The target is an SgcJ/EcaC family oxidoreductase from Inquilinus.

Target sequence: MSDAAPHPEALFERYQARWQAGDMPGWAELFTEDADFVIWRGLWWKGRGEILAGHQAVDAFIRGQFAAYRVEPLRIRSLTPAVAVAHAAWRWPGFREDAQAPAEDRTGLVSMVLSRDDGWRISASHNTRTA

Starting minibinder: MTERERARAFLERLARSTRSPAARRVFERMIERLDSDSWSDEDAAIYGLGAGYLSWFAESDPSEEELDAFEREVDAGIERLRRARAARR

Co-folded model of the target and the binder:
Amino acid sequence: MSDAAPHPEALFERYQARWQAGDMPGWAELFTEDADFVIWRGLWWKGRGEILAGHQAVDAFIRGQFAAYRVEPLRIRSLTPAVAVAHAAWRWPGFREDAQAPAEDRTGLVSMVLSRDDGWRISASHNTRTA
Amino acid sequence: MTERERARAFLERLARSTRSPAARRVFERMIERLDSDSWSDEDAAIYGLGAGYLSWFAESDPSEEELDAFEREVDAGIERLRRARAARR
Repeated sequence: MSDAAPHPEALFERYQARWQAGDMPGWAELFTEDADFVIWRGLWWKGRGEILAGHQAVDAFIRGQFAAYRVEPLRIRSLTPAVAVAHAAWRWPGFREDAQAPAEDRTGLVSMVLSRDDGWRISASHNTRTA
Repeated sequence: MTERERARAFLERLARSTRSPAARRVFERMIERLDSDSWSDEDAAIYGLGAGYLSWFAESDPSEEELDAFEREVDAGIERLRRARAARR
């Protein structure tokens, strides 16, 4: 809880850094306890517990590729002093699905609802893949 | 294509392509488990996504025990997800 971001931009810095470090527990702390997370394939994880467990179940095959992941906020728009909507681009250059697969440059968008209590957290996240 | 069908196809490709007899046995066991009636399509999707790491791991020539331990980690991840869902109700 004391790890909550002081402003929305800090969420994206932490999101990228913790993902790049392979720190899924720390990355999941950026979400509210009851957050929604939709992955680009359409699976819907409900709550921080599912978000963490789902990512831990799949992080093994992306191990060694974490450092290449990038996320850049494109627009952050306040709706109230405590609620914002954000859209960010994510990229994963050189991604390989498995040991035999060719490298590919994955890209997508993530839309988020951000909320403030003690600090800013992600309360909803919807990921798409554009390439 | 369902997530189960996708995961099965992926694991079959891995089983055919691996040079590790131990890894092939694990992939084949994972395929058999996908046919379990107790697995939801989401469970199958998670399991298939985890299989990719096994293909990387298999190239480092791991022991059969190391491969079994990895499969148990994937199982534990699926179980944690199922438990988190049940607790939310």

All structures and effects on binding described here are computed predictions, not measurements.

The first mutant changes F to K at position 10, in the binder's helix 1, and comes out ahead in the prediction. The starting design has no reliable placement on the target, whereas K10 lies against target loop residues E97 and D98 and forms a salt bridge with E97. A positive charge probably anchors the helix to this acidic loop. This mutant becomes the baseline, the design against which further changes are judged.

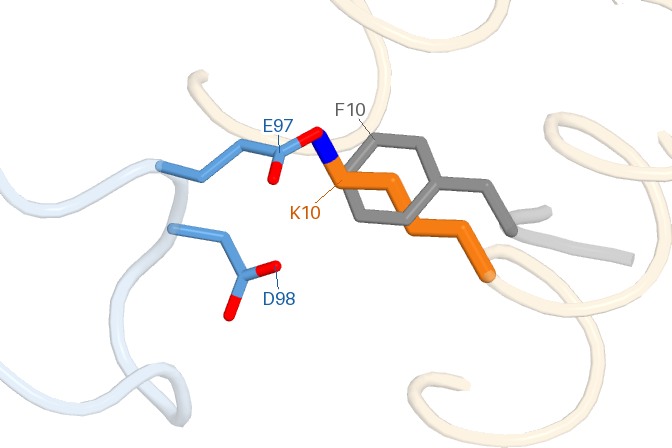
F to K at position 10 near target E97 and D98, with the old side chain gray, the new one orange and target residues blue. In every panel, a dashed line is a polar contact in that particular model; a bond that most other predictions lack is treated as absent in the text.

Changing R to K at position 13, L to G at 49 and Y to K at 53 is predicted to destabilize the complex severely. In the baseline, R13 pairs with target D98 and hydrogen-bonds to Q100, while L49 and Y53 in helix 3 cover target V58, A60 and F61. The mutant has no dependable pose and is dropped. Stripping that hydrophobic cover is a plausible cause, though no change is tested alone.

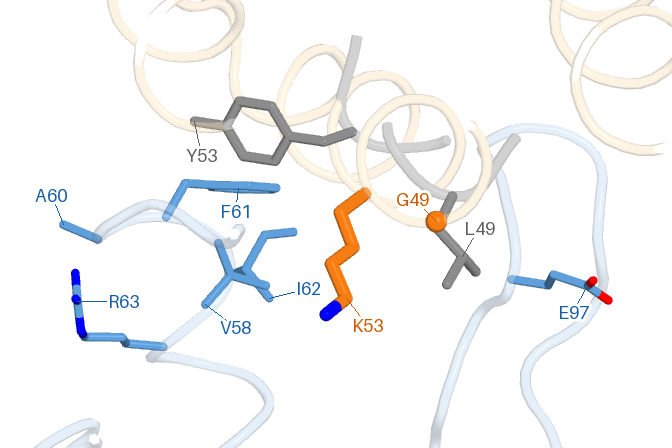
Y to K at position 53 and L to G at 49, near target V58, A60 and F61.

The next mutant changes E to L at position 42, S to V at 55 and W to Y at 56, and falls far behind in the prediction. Baseline E42 hydrogen-bonds to target W45, S55 hydrogen-bonds to the backbone of target A99, and W56 rests on target R96, D98 and A99. Leucine and valine side chains cannot make such bonds, and tyrosine offers a smaller ring. Any of these could explain why the binder no longer docks convincingly, and none is kept.

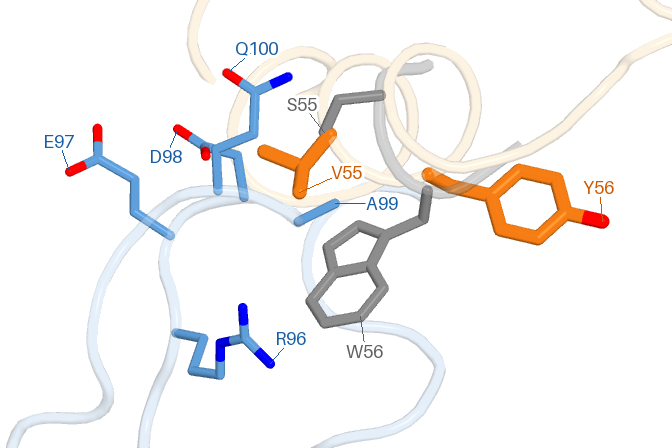
W to Y at position 56 and S to V at 55, overlaid on the baseline pose near target R96, D98 and A99.

With R to S at position 88, in helix 4, the prediction is essentially level and the baseline stands. R88 forms a salt bridge with target E50 and a hydrogen bond to the backbone of target K46. Serine gives up both, and binder L81 loses contact with E50, but the new hydroxyl hydrogen-bonds to E50, which may compensate.

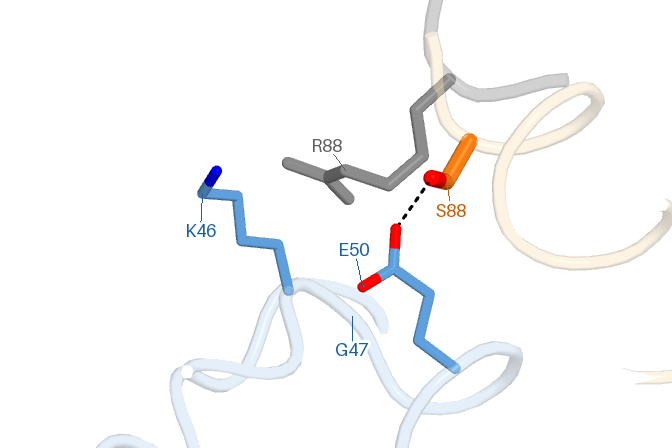
R to S at position 88, near target K46 and E50.

Changing E to Q at position 59 leaves predicted stability about the same and is not retained. Both side chains only graze target A99, so the negative charge seems to matter little.

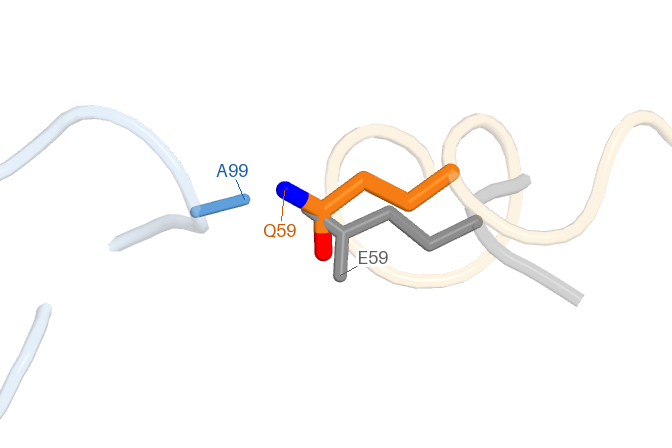
E to Q at position 59, beside target A99.

A mutant with R to P at position 4 and L to A at 49 is predicted to stabilize the complex and becomes the baseline. Position 4 makes no lasting target contact in either form, and A49 only brushes the target's V58 and F61, where leucine sat firmly. Meanwhile, binder R6 gains contact with target R41, and binder S17 with target Q100. Helix 1 may be settling differently, but the credit cannot be assigned to either change.

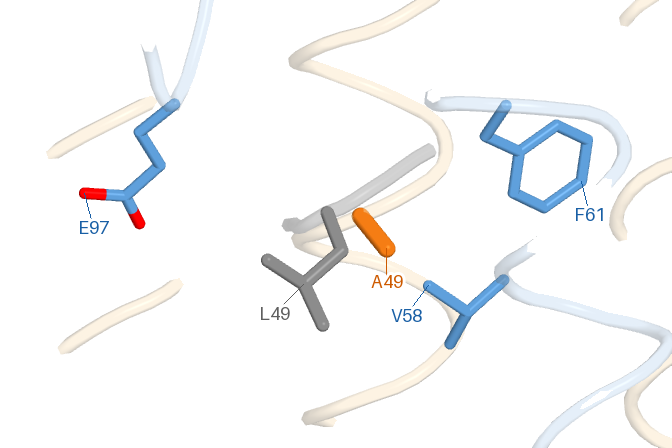
L to A at position 49, near target V58 and F61.

E to Y at position 59 comes out far behind in the prediction and is discarded. The glutamate now rests against target A99, while the tyrosine mutant has no reliable pose. Since glutamine was tolerated, the bulky, rigid ring is a likelier problem than the lost charge.

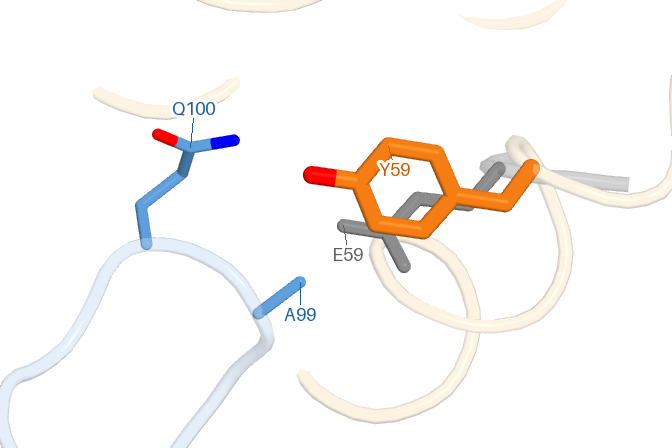
E to Y at position 59, near target A99 and Q100.

Changing D to V at position 41 makes little predicted difference. Valine sits more closely against target L43 than aspartate does, a reasonable hydrophobic match, but it brings no clear benefit and is not adopted.

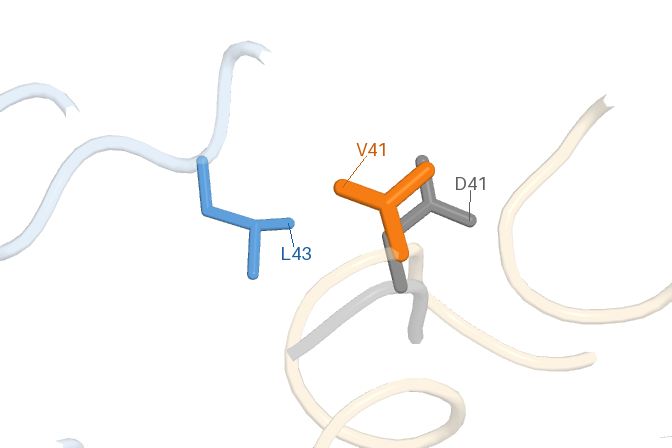
D to V at position 41, beside target L43.

E to L at position 59 is also neutral in the prediction, leaving the baseline in place. Leucine lies against target A99 as glutamate does. This position appears to accept medium-sized side chains, whether charged, polar or hydrophobic.

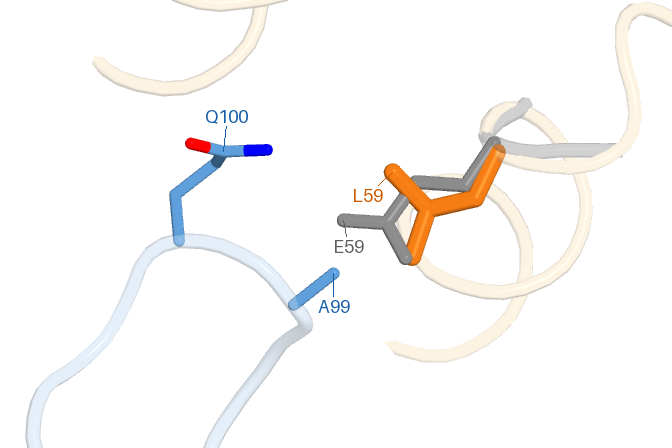
E to L at position 59, near target A99 and Q100.

The mutant with E to F at position 73, in helix 4, roughly ties the baseline in the prediction and is set aside. Phenylalanine turns a glancing contact with target A60 into a fuller one, and binder Y53 also reaches A60. Covering this small residue seems to add little.

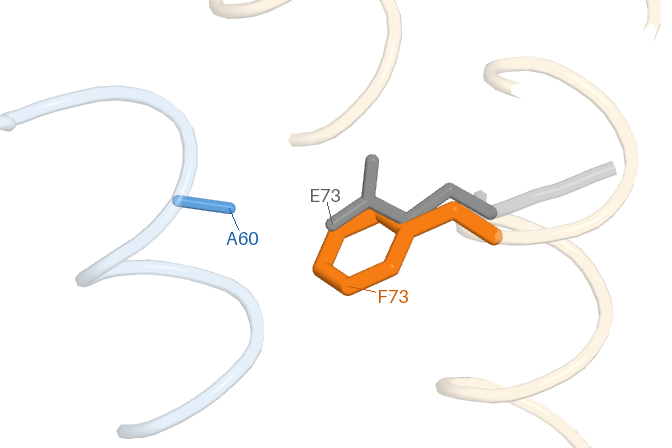
E to F at position 73, beside target A60.

Together, R to K at position 13 and A to K at 49 are predicted to destabilize the complex greatly, and both are rejected. No convincing pose remains. Lysine may fail to reproduce arginine's salt bridge with target D98, and position 49 now brings a charge toward the hydrophobic target residues V58 and F61. Either could be responsible.

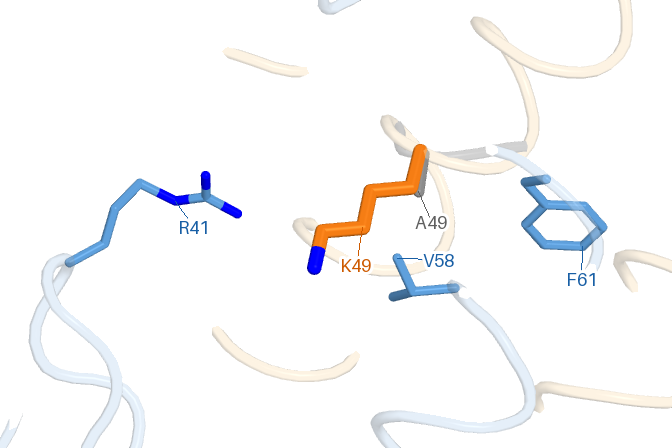
A to K at position 49, overlaid on the baseline pose near target V58 and F61.

Changing A to L at position 49, G to I at 50 and R to S at 88 gives no clear predicted shift, so the baseline holds. L49 and I50 press more fully on target V58 and F61, respectively, and S88 again trades the salt bridge with target E50 for a hydrogen bond. Binder K10 and E42 gain hydrogen bonds to the target backbone, but binder I46, L81 and A84 lose contacts. Gains and losses may cancel.

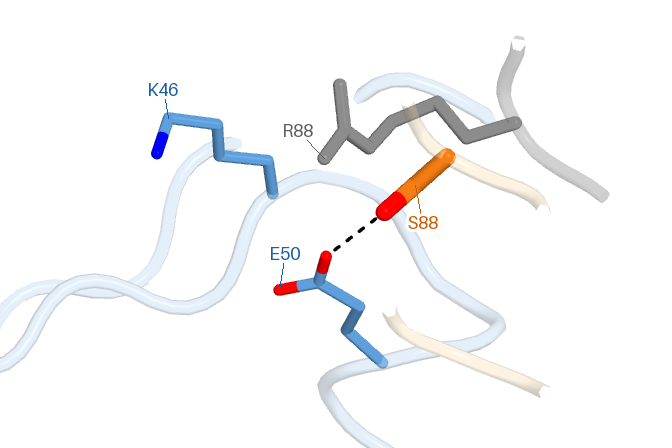
R to S at position 88, with target K46 and E50.

I to V at position 46, in helix 3, comes out ahead in the prediction and enters the baseline. Both residues sit against target A57. Binder Y53 gains contact with target A60, while binder V74 loses contact with target F61. The shorter side chain may let the helix seat better, although the contacts do not clearly explain the gain.

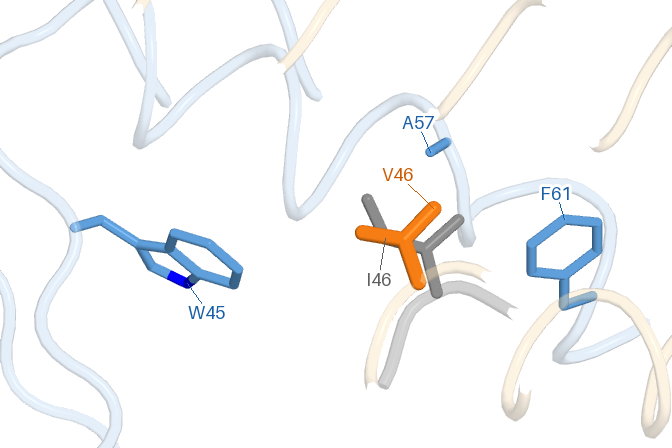
I to V at position 46, near target W45, A57 and F61.

A mutant combining E to L at position 42, G to S at 52 and R to S at 88 is predicted to destabilize the complex and is dropped. Where glycine only skimmed the target loop, S52 hydrogen-bonds to the backbone of E97 and contacts D98. L42 keeps the contact with target W45 and adds one with E50. Helix 4, however, loses ground: position 88 no longer engages target K46 or E50, L81 leaves target W45 and E50, and A84 leaves target G49. These losses may outweigh the new bond.

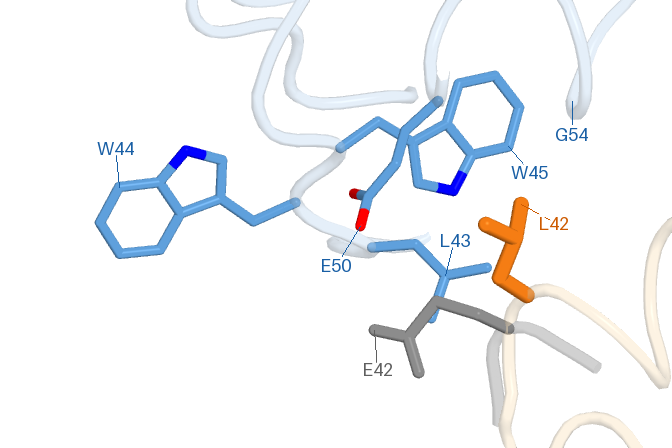
E to L at position 42, near target L43, W45 and E50.

Combining G to S at position 52 and R to S at 88 with F to M at 57 is predicted to stabilize the complex, and all three join the baseline. S52 again bonds to the backbone of target E97, and M57 grazes target R63, which F57 did not steadily reach. This time S88 hydrogen-bonds to target E50 and binder L81 stays on target W45, although L81 and A84 still lose their contacts with target E50 and G49. The contrast with the previous mutant suggests that keeping E42, introducing M57, or both account for the difference.

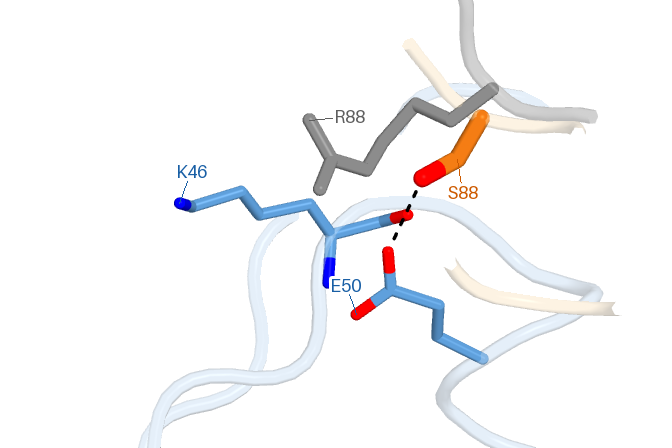
R to S at position 88, beside target K46 and E50.

Changing R to I at position 6 and K to E at 10 puts the design far behind in the prediction, and neither is kept. I6 removes a close approach of like charges at target R41 but makes little contact there. E10 replaces the salt bridge with a negative charge beside target E97 and D98. That repulsion is the likelier cause, consistent with the earlier benefit of lysine alone.

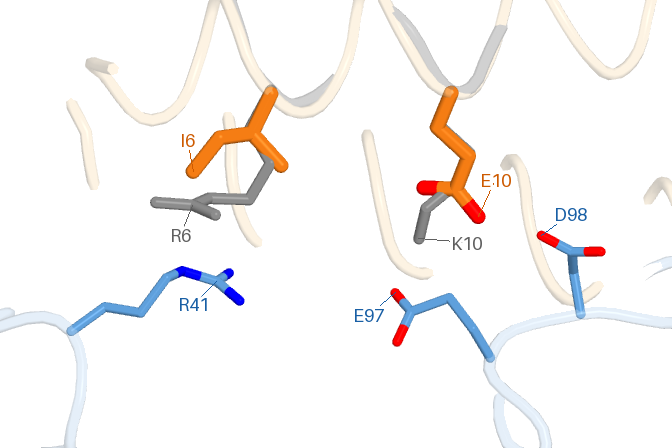
K to E at position 10 and R to I at 6, near target R41, E97 and D98.

R to M at position 13 with A to Q at 84 is predicted to destabilize the complex sharply. The mutant cannot be placed reliably and is discarded. Methionine cannot form the salt bridge with target D98, and glutamine may crowd the spot where alanine meets target E50.

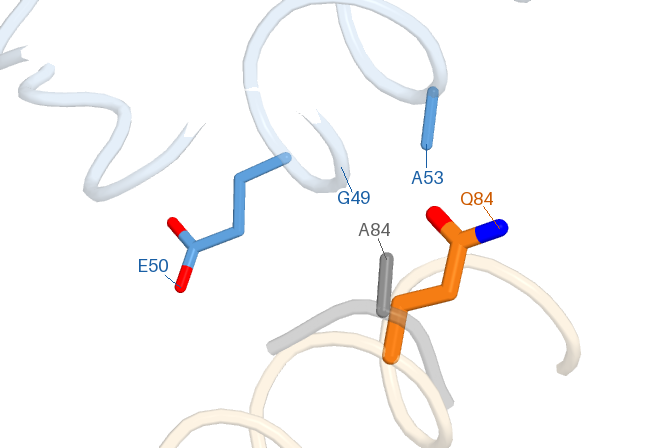
A to Q at position 84, overlaid on the baseline pose near target G49, E50 and A53.

A mutant with R to Y at position 13, Y to Q at 53 and R to H at 85 comes out behind in the prediction, so the baseline remains. Y13 touches target Q100 instead of pairing with D98. Q53 keeps contact with target F61 and adds A60, and H85 adds a hydrogen bond to target E50. Binder E3 loses target L43, however, and binder E42 loses target L43 and W45. Every mutant lacking R13 falls behind, which suggests that its salt bridge matters, though each carries other changes too.

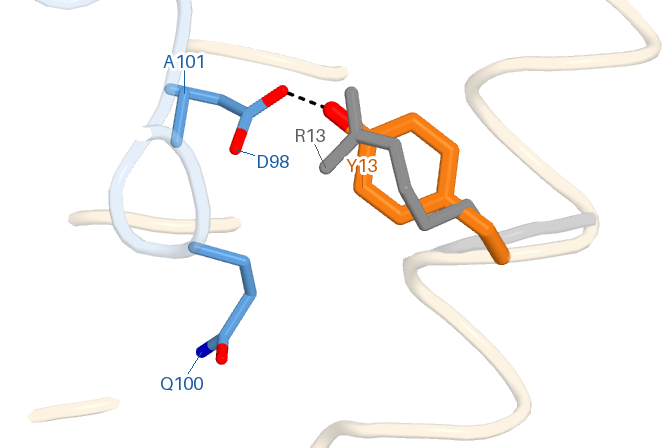
R to Y at position 13, near target D98, Q100 and A101.

The best design carries P4, K10, V46, A49, S52, M57 and S88. It comes out far ahead of the start in the prediction, with a confidently modelled interface.

Final sequence: MTEPERARAKLERLARSTRSPAARRVFERMIERLDSDSWSDEDAAVYGAGASYLSWMAESDPSEEELDAFEREVDAGIERLRRARAASR

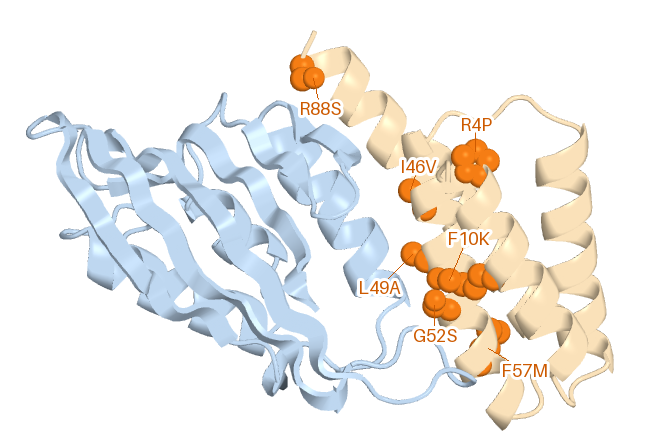
The final complex, with the target pale blue, the binder pale orange and side chains that differ from the start as orange spheres.

For this target, the predictions favor positive charges facing the acidic loop: lysine at binder position 10 for target E97 and, less directly established, arginine at 13 for target D98. Along the same loop, the best design uses serines at 52 and 55 to hydrogen-bond to the backbone and a broad tryptophan ring at 56. Against target A57 and F61, it uses compact hydrophobic residues at 46 and 49 and tyrosine at 53. Binder E3 pairs with target R41, binder E42 and L81 rest on target W45, and binder A84, R85 and S88 meet target E50, with either serine or arginine acceptable at 88.

The predictions argue against tyrosine at binder position 59 and, from combined changes only, against an acidic residue at 10, replacing R13, and glycine or lysine at 49. Added hydrophobic contact at 41 or 73 brings no predicted gain.